Researcher: The target is pyridoxamine 5'-phosphate oxidase from Sporocytophaga: MVTCKKYTELHDMIKDIKIAMLTTVESNGCLRSVPMTTMQTECEGLVWFFTNFDSQKVEDIRINSCINVTYSDIQKNVFVSVTGKAEVVKDPLKMQELWKPVLTAYFPGGLEDPDLGLLKVSIDEAEYWDSRTGKMIQVWEMSKDAVKS

The starting antibody Fv is: VH: DVQLQESGPSLVKPSQTLSLTCSVTGDFDEEDAWSWIRKFPGNRLEYMGYVILFGKAYYNPSLKSRISITRDTSKNQYYLDLNSVTTEDTATYYCANYEFDYWGQGTLVTVSA VL: DIVLTQSPATLSVTPGNSVSLSCRASQSISFVFHWYQQKSHESPRLLIKYISKLESGIPSRFSGSGSGTDFTLSINSVETEDFGMYFCQQQHKYYATFGGGTKLEIK

Computed backbone of the complex, before any changes:
Amino acid sequence: MVTCKKYTELHDMIKDIKIAMLTTVESNGCLRSVPMTTMQTECEGLVWFFTNFDSQKVEDIRINSCINVTYSDIQKNVFVSVTGKAEVVKDPLKMQELWKPVLTAYFPGGLEDPDLGLLKVSIDEAEYWDSRTGKMIQVWEMSKDAVKS
Amino acid sequence: DVQLQESGPSLVKPSQTLSLTCSVTGDFDEEDAWSWIRKFPGNRLEYMGYVILFGKAYYNPSLKSRISITRDTSKNQYYLDLNSVTTEDTATYYCANYEFDYWGQGTLVTVSA
Amino acid sequence: DIVLTQSPATLSVTPGNSVSLSCRASQSISFVFHWYQQKSHESPRLLIKYISKLESGIPSRFSGSGSGTDFTLSINSVETEDFGMYFCQQQHKYYATFGGGTKLEIK
């Protein structure tokens, strides 16, 4: 809730940019980027993607959770770089919340597919360039209230 | 509001490749997928396959050896290539989005010598 | 291949009466099941998607139901604009099939 207020400007910039490039660190230390479709969510300091667990990006993330997500809107001249940590999760409630029927074109087994899951990205930092305002925002760690202790 | 328009030859000779283009305009969802369907004489419809946003295509198994569905996202164009056609491939060819909210008007392709 | 069998092949009805169109699958199918209307010289028009979800702009006299192998399109109080062909369609994984169609005509 408090974190959402800090993310409002970032969320407004990326909510209409469906395609992002996800960059992962490969086992050899090199970077690999693939296009991903961002799922629409509430402003919560997270970015979500559907993925198959047997994909290369998931294998990379299990070894090194550090990732970057980039958004580009050429018409608005807005560019966003999000750095964070990715986690591969199987969360039936969140998957049902994010699911759209058209996704069966990408994941034909649907929500019943045991290989289908979510990539949960916790945002550590974000930078953006908006030529209309000239603003640059740096977003730091948003999960101050993690109860994992 | 989304509009689809098929284009290509109306007559193709046996053993040649049938090539069609689907042009999409309007306010469509970027993550949608784009399908090809054909209607044979006698009203039988056959789903041919579809292509998703990042270019991967999925085909009707009966056509898999002869079909290619591709896309050019910068032009919002989607292509059907059907190799080694016979007179049995004579049909009206339609493009549509994945959930079939939008259909093209169809184009009749006749395969004859 | 999953075969969809539509019955009857032709259904004659007086406007104002209600009808049901049947589509039966050769094996159990998932929720990816749709109904279409096609009038002469027109493209197919989606009526109902995912068994029972009425498409925007389609009159509420149309409804869909069913599961497993048996599916039904119902038209409550048929109007003269409803005459034409009706097709069912399913998708299993990456492959879809259509029924042979039911012609709805004036009695």
């Amino acid at each position: 809730m408090v974190t959402c207020k800090k993310y409002t400007e970032l969320h407004d910039m990326i909510k209409d940019i469906k395609i992002a490039m996800l960059t992962t660190v490969e086992s050899n230390g090199c970077l690999r980027s693939v296009p991903m479709t961002t799922m629409q969510t509430e402003c919560e300091g997270l970015v979500w993607f559907f993925t198959n667990f047997d994909s290369q990006k998931v294998e990379d993330i299990r070894i090194n959770s550090c990732i970057n997500v980039t958004y580009s809107d050429i018409q608005k001249n807005v560019f966003v770089s999000v750095t964070g940590k990715a986690e591969v999760v199987k969360d039936p409630l969140k998957m049902q919340e994010l699911w759209k029927p058209v996704l069966t074109a990408y994941f034909p087994g649907g929500l019943e597919d045991p290989d289908l899951g979510l990539l949960k990205v916790s945002i550590d930092e974000a930078e953006y360039w908006d030529s209309r305002t000239g603003k640059m925002i740096q977003v730091w760690e948003m999960s101050k209230d993690a109860v994992k202790s | 509001d989304v509009q689809l328009q098929e284009s290509g030859p109306s007559l193709v000779k046996p053993s040649q490749t049938l090539s069609l283009t689907c042009s999409v305009t309007g306010d469509f969802d970027e993550e949608d997928a784009w399908s090809w369907i054909r209607k044979f004489p006698g009203n039988r419809l056959e789903y041919m396959g579809y292509v998703i946003l990042f270019g991967k295509a999925y085909y009707n198994p009966s056509l898999k050896s002869r079909i290619s569905i591709t896309r050019d996202t910068s032009k919002n164009q989607y292509y059907l290539d059907l190799n080694s056609v016979t007179t049995e491939d004579t049909a009206t060819y339609y493009c549509a989005n994945y959930e079939f909210d939008y259909w093209g008007q169809g184009t009749l392709v006749t395969v004859s010598a | 291949d999953i075969v969809l069998t539509q019955s009857p092949a032709t259904l004659s009805v007086t406007p104002g009466n209600s009808v049901s169109l049947s589509c039966r699958a050769s094996q159990s199918i998932s929720f990816v099941f749709h109904w279409y209307q096609q009038k002469s010289h027109e493209s197919p028009r989606l009526l109902i998607k995912y068994i029972s979800k009425l498409e925007s702009g389609i009159p509420s006299r149309f409804s869909g139901s069913g599961s497993g192998t048996d599916f039904t399109l119902s038209i409550n109080s048929v109007e003269t604009e409803d005459f034409g062909m009706y097709f069912c369609q399913q998708q299993h994984k990456y492959y879809a099939t259509f029924g042979g169609g039911t012609k709805l005509e004036i009695k």

Modeller: All structures and binding effects here are model predictions, so experiments might show something different.

Researcher: Numbering each chain sequentially, what comes of heavy-chain D to E at position 32, in CDR-H1, and D to E at position 101, in CDR-H3?

Modeller: Predicted binding is essentially unchanged, so the starting design remains the baseline. Either acid at 32 only grazes target V102 and Y106, and neither at 101 makes a lasting contact. Heavy-chain Y98 loses its hydrogen bond to target T104, with little apparent cost.

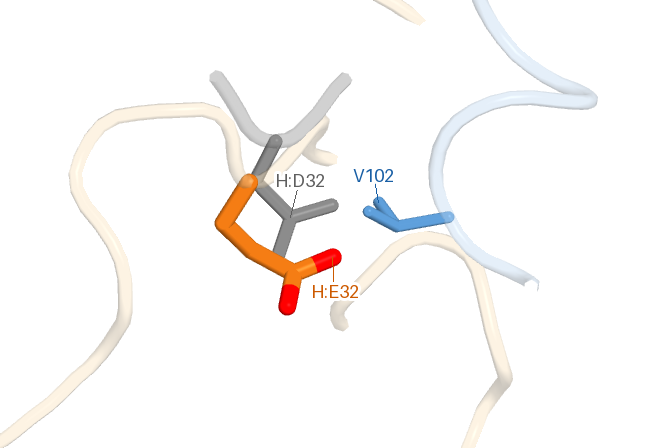
Heavy-chain D to E at position 32 near target V102, with the old side chain gray, the new one orange and target residues blue. Throughout, dashed lines are the polar contacts of just the one model drawn; a bond that most other predictions lack is treated as absent in the text.

Researcher: What about heavy-chain F to K at position 54, in CDR-H2, with light-chain Y to R at position 94, in CDR-L3?

Modeller: Predicted binding is sharply reduced, and the variant cannot be placed reliably on the target. In the baseline, F54 rests against target I19, P35 and M36, and Y94 against target P108. Charged side chains probably suit these nonpolar surfaces poorly, though either mutation could be responsible.

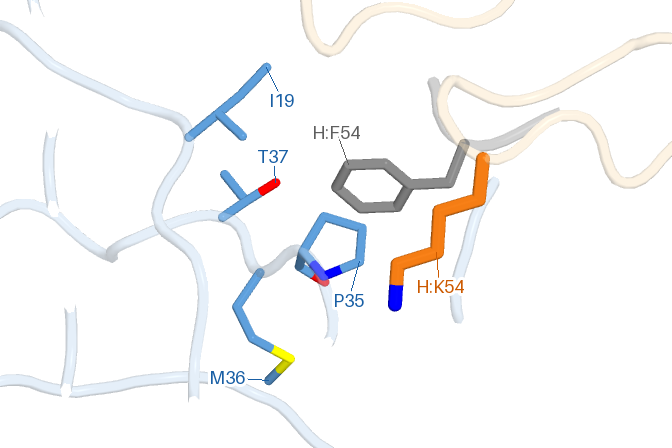
Heavy-chain F to K at position 54, laid onto the baseline pose, with target I19, P35, M36 and T37.

Researcher: And heavy-chain E to V at position 31, in CDR-H1, with F to I at position 54?

Modeller: That variant scores far below the baseline. E31 forms salt bridges with target K18 and K100, lies against T37, and makes a backbone hydrogen bond to Y106. Valine, short and nonpolar, keeps only packing against Y106. I54 retains target I19 and P35 but misses M36, while heavy-chain L53 trades target Y106 for K18. Both new side chains may lack the necessary reach.

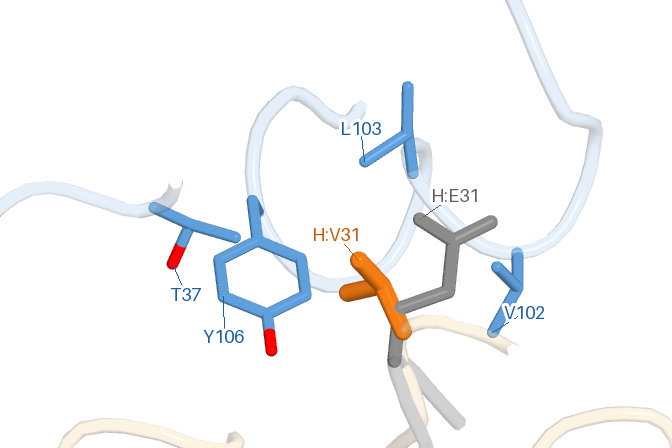
Heavy-chain E to V at position 31, with the old binder laid onto the new pose, beside target T37, V102, L103 and Y106.

Researcher: Within heavy-chain CDR-H2, how do I to D at position 52 and L to I at position 53 fare?

Modeller: They are expected to reduce affinity, and the binder adopts a different pose. I52 contacts target A105 and Y106, whereas aspartate keeps only A105. L53 nestles against target I19 and Y106, with a backbone hydrogen bond to the latter, but isoleucine merely brushes V102 and A105. The added charge or the altered branching could be unsettling the loop.

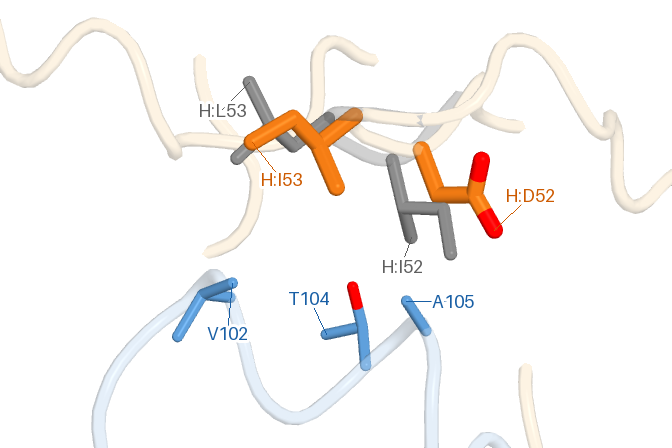
Heavy-chain I to D at position 52 and L to I at position 53, with the old binder laid onto the new pose, near target V102, T104 and A105.

Researcher: Take heavy-chain I to A at position 52, with Y to F at position 98 in CDR-H3.

Modeller: Predicted binding is improved, and this becomes the baseline. A52 gives up target A105 but keeps Y106. F98 still covers target V102, T104 and A105, although without a hydroxyl it has no hydrogen bond to T104. Heavy-chain E30, D32 and E99 now meet target K18, V102 and P101 respectively, while light-chain Y50 eases off P101. Trimming the side chains may let the loops settle closer, but neither mutation can be credited alone.

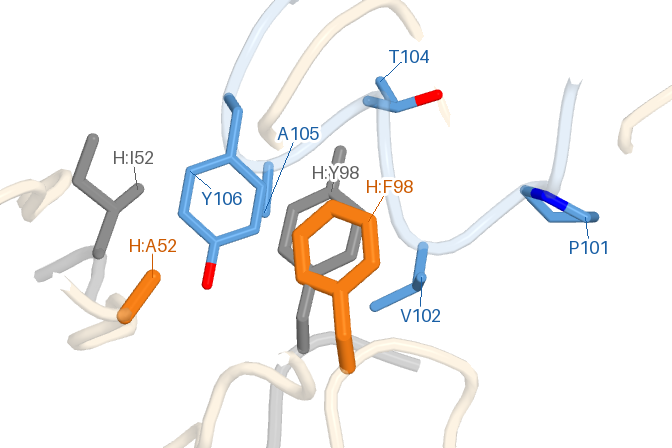
Heavy-chain I to A at position 52 and Y to F at position 98, with target P101, V102, T104, A105 and Y106.

Researcher: How about heavy-chain F to L at position 54 and light-chain Y to K at position 50, in CDR-L2?

Modeller: This pair falls well below the baseline in predicted binding. Like isoleucine, L54 holds target I19 and P35 but not M36. Light-chain Y50 only skims target P101, and lysine makes no stable contact. Heavy-chain E30 also leaves target K18. A flat ring at 54 may fit better than a branched chain, though the lysine could contribute to the drop.

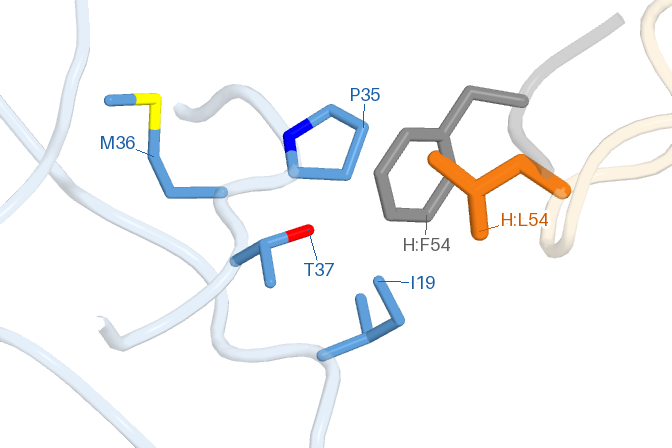
Heavy-chain F to L at position 54 beside target I19, P35, M36 and T37.

Researcher: What follows from heavy-chain E to S at position 99, in CDR-H3, and light-chain A to M at position 96, in CDR-L3?

Modeller: Predicted binding is reduced. E99 lies against target P101, while the shorter serine just grazes V102. Neither residue at 96 engages the target steadily. Light-chain Q91 gains a hydrogen bond to the target T104 backbone, but heavy-chain F98 loses target V102 and light-chain K93 loses target P108. The lost packing seems to outweigh the new bond.

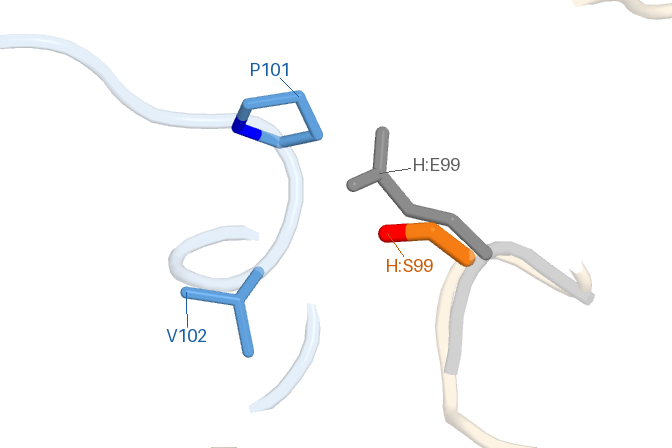
Heavy-chain E to S at position 99 near target P101 and V102.

Researcher: Suppose the heavy chain takes F to Y at position 54 and F to W at position 98.

Modeller: The variant scores below the baseline. Y54 keeps target I19 and P35 without M36. W98 preserves the packing of phenylalanine and adds a hydrogen bond to target T104. However, heavy-chain E99 comes off target P101, and light-chain K93 off target P108. The bulkier side chains may be holding their neighbours away.

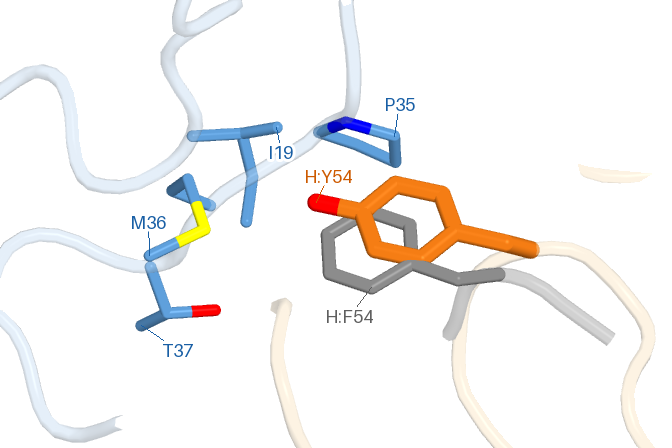
Heavy-chain F to Y at position 54 with target I19, P35, M36 and T37.

Researcher: What about heavy-chain Y to R at position 50, in CDR-H2, and light-chain Y to F at position 94?

Modeller: A large loss of affinity is predicted, with no dependable pose. Heavy-chain Y50 sits against target A105 and hydrogen bonds to its backbone, an arrangement that flexible, charged arginine may not reproduce. F94 keeps the ring that meets target P108, so it looks the milder mutation, but the effects cannot be separated.

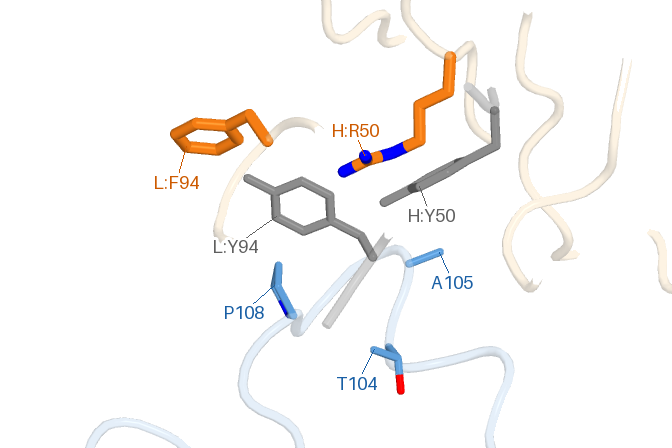
Heavy-chain Y to R at position 50 and light-chain Y to F at position 94, with target T104, A105 and P108.

Researcher: And heavy-chain A to W at position 33, in CDR-H1, with F to L at position 98?

Modeller: Predicted binding is greatly reduced, and the pose is uncertain. A33 already lightly touches target V102 and A105, so tryptophan may have no room. Leucine also removes the ring spanning target V102, T104 and A105.

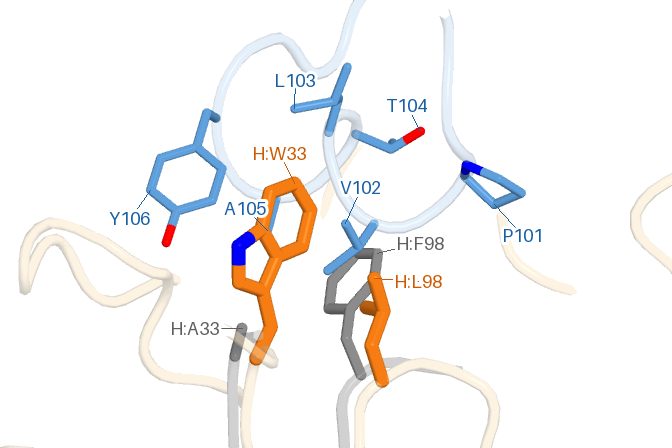
Heavy-chain A to W at position 33 and F to L at position 98, laid onto the baseline pose, with target P101 through Y106.

Researcher: How does heavy-chain D to E at position 32 do alongside light-chain Q to R at position 91, in CDR-L3?

Modeller: The pair is expected to enhance affinity, and both mutations enter the baseline. Their own contacts don't explain it: D32 rests on target V102, E32 only brushes V102 and Y106, and neither residue at 91 has a persistent contact. Heavy-chain D29 does gain a salt bridge to target K100, which suggests an indirect effect on CDR-H1.

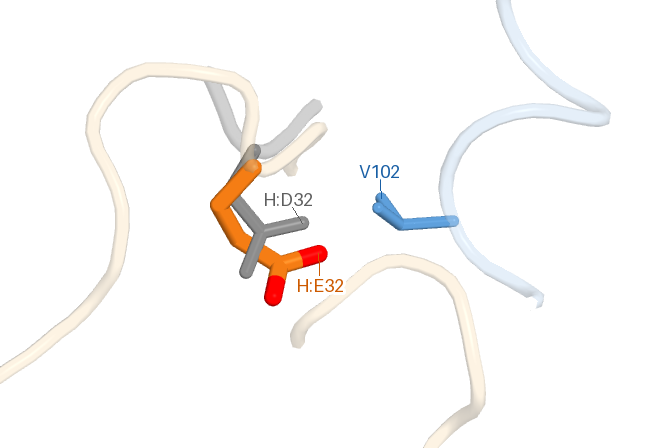
Heavy-chain D to E at position 32 beside target V102.

Researcher: What happens with heavy-chain A to E at position 52 and L to M at position 53?

Modeller: The variant scores far below the baseline, though the contacts offer no explanation. E52 still meets target Y106, and M53 retains target I19, Y106 and the backbone hydrogen bond. One possibility is that partly burying an acid at 52 is costly, which would fit the aspartate variant, but both also replace L53.

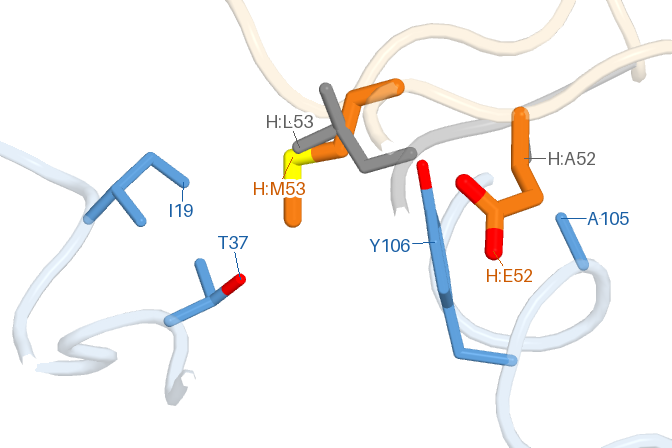
Heavy-chain A to E at position 52 and L to M at position 53, with target I19, T37, A105 and Y106.

Researcher: Consider heavy-chain E to M at position 32 and F to Y at position 98.

Modeller: Predicted binding is strongly reduced. Y98 keeps the ring's packing and adds hydrogen bonds to target T104 and the A105 backbone. M32 skims target V102 and Y106 much as glutamate does, but the salt bridge from heavy-chain D29 to target K100 disappears. An acid at 32 may help organize this loop, and the extra hydrogen bonds do not rescue the pair.

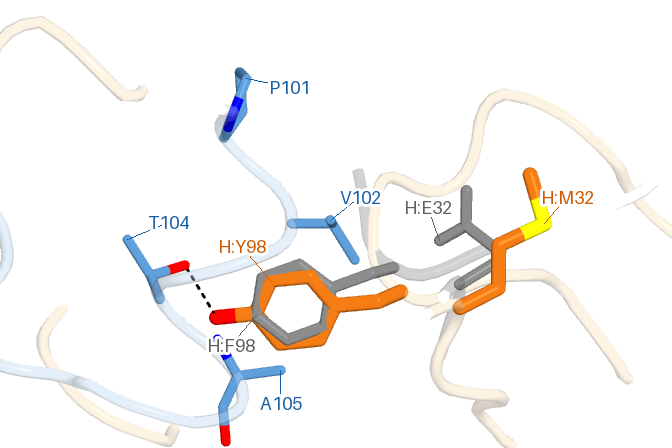
Heavy-chain E to M at position 32 and F to Y at position 98, with target P101, V102, T104 and A105.

Researcher: What about heavy-chain E to Y at position 31 and light-chain Y to I at position 94?

Modeller: This variant scores above the baseline and replaces it. Y31 gives up glutamate's salt bridges but lies against target K18 and hydrogen bonds to K100. It keeps T37, Y106 and the backbone hydrogen bond, and adds V102. Light-chain I94 maintains contact with target P108, and heavy-chain F54 gains target Y106. Reach and a polar tip may matter more at 31 than charge, consistent with the valine variant, although I94 may share the credit.

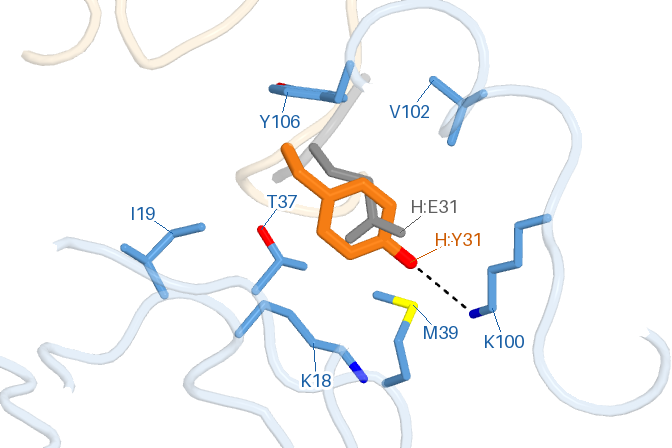
Heavy-chain E to Y at position 31 among target K18, I19, T37, M39, K100, V102 and Y106.

Researcher: Which design is best overall?

Modeller: That last variant, which scores far above the start and has a confidently predicted interface. It carries heavy-chain Y31, E32, A52 and F98, plus light-chain R91 and I94.

Its sequence is: VH: DVQLQESGPSLVKPSQTLSLTCSVTGDFDEYEAWSWIRKFPGNRLEYMGYVALFGKAYYNPSLKSRISITRDTSKNQYYLDLNSVTTEDTATYYCANFEFDYWGQGTLVTVSA VL: DIVLTQSPATLSVTPGNSVSLSCRASQSISFVFHWYQQKSHESPRLLIKYISKLESGIPSRFSGSGSGTDFTLSINSVETEDFGMYFCQQRHKIYATFGGGTKLEIK

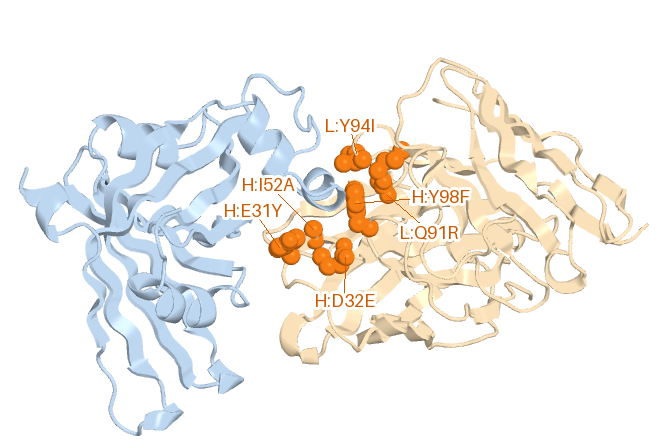
The whole final complex, with the target pale blue, the binder pale orange and side chains that differ from the start as orange spheres.

Researcher: So what does this target want from a binder?

Modeller: The predictions favor close, largely nonpolar packing on the target's helical residues P101, V102, T104, A105 and Y106, and on strand residues I19, P35 and T37. In the heavy chain, that means phenylalanine at 98, tyrosine at 50 to hydrogen bond with the target A105 backbone, small residues at 33 and 52, and L53 and F54 over target I19 and Y106. Position 31 suits a long side chain with a polar tip near target K18 and K100, supported by nearby acids, while E99 covers target P101. Light-chain K93 and I94 cover target P108.

The predictions argue against replacing heavy-chain F54, putting an acid at 52, or adding bulk or hydrogen bonds at the expense of neighbouring contacts. Since every variant pairs mutations, these preferences for individual positions remain inferences.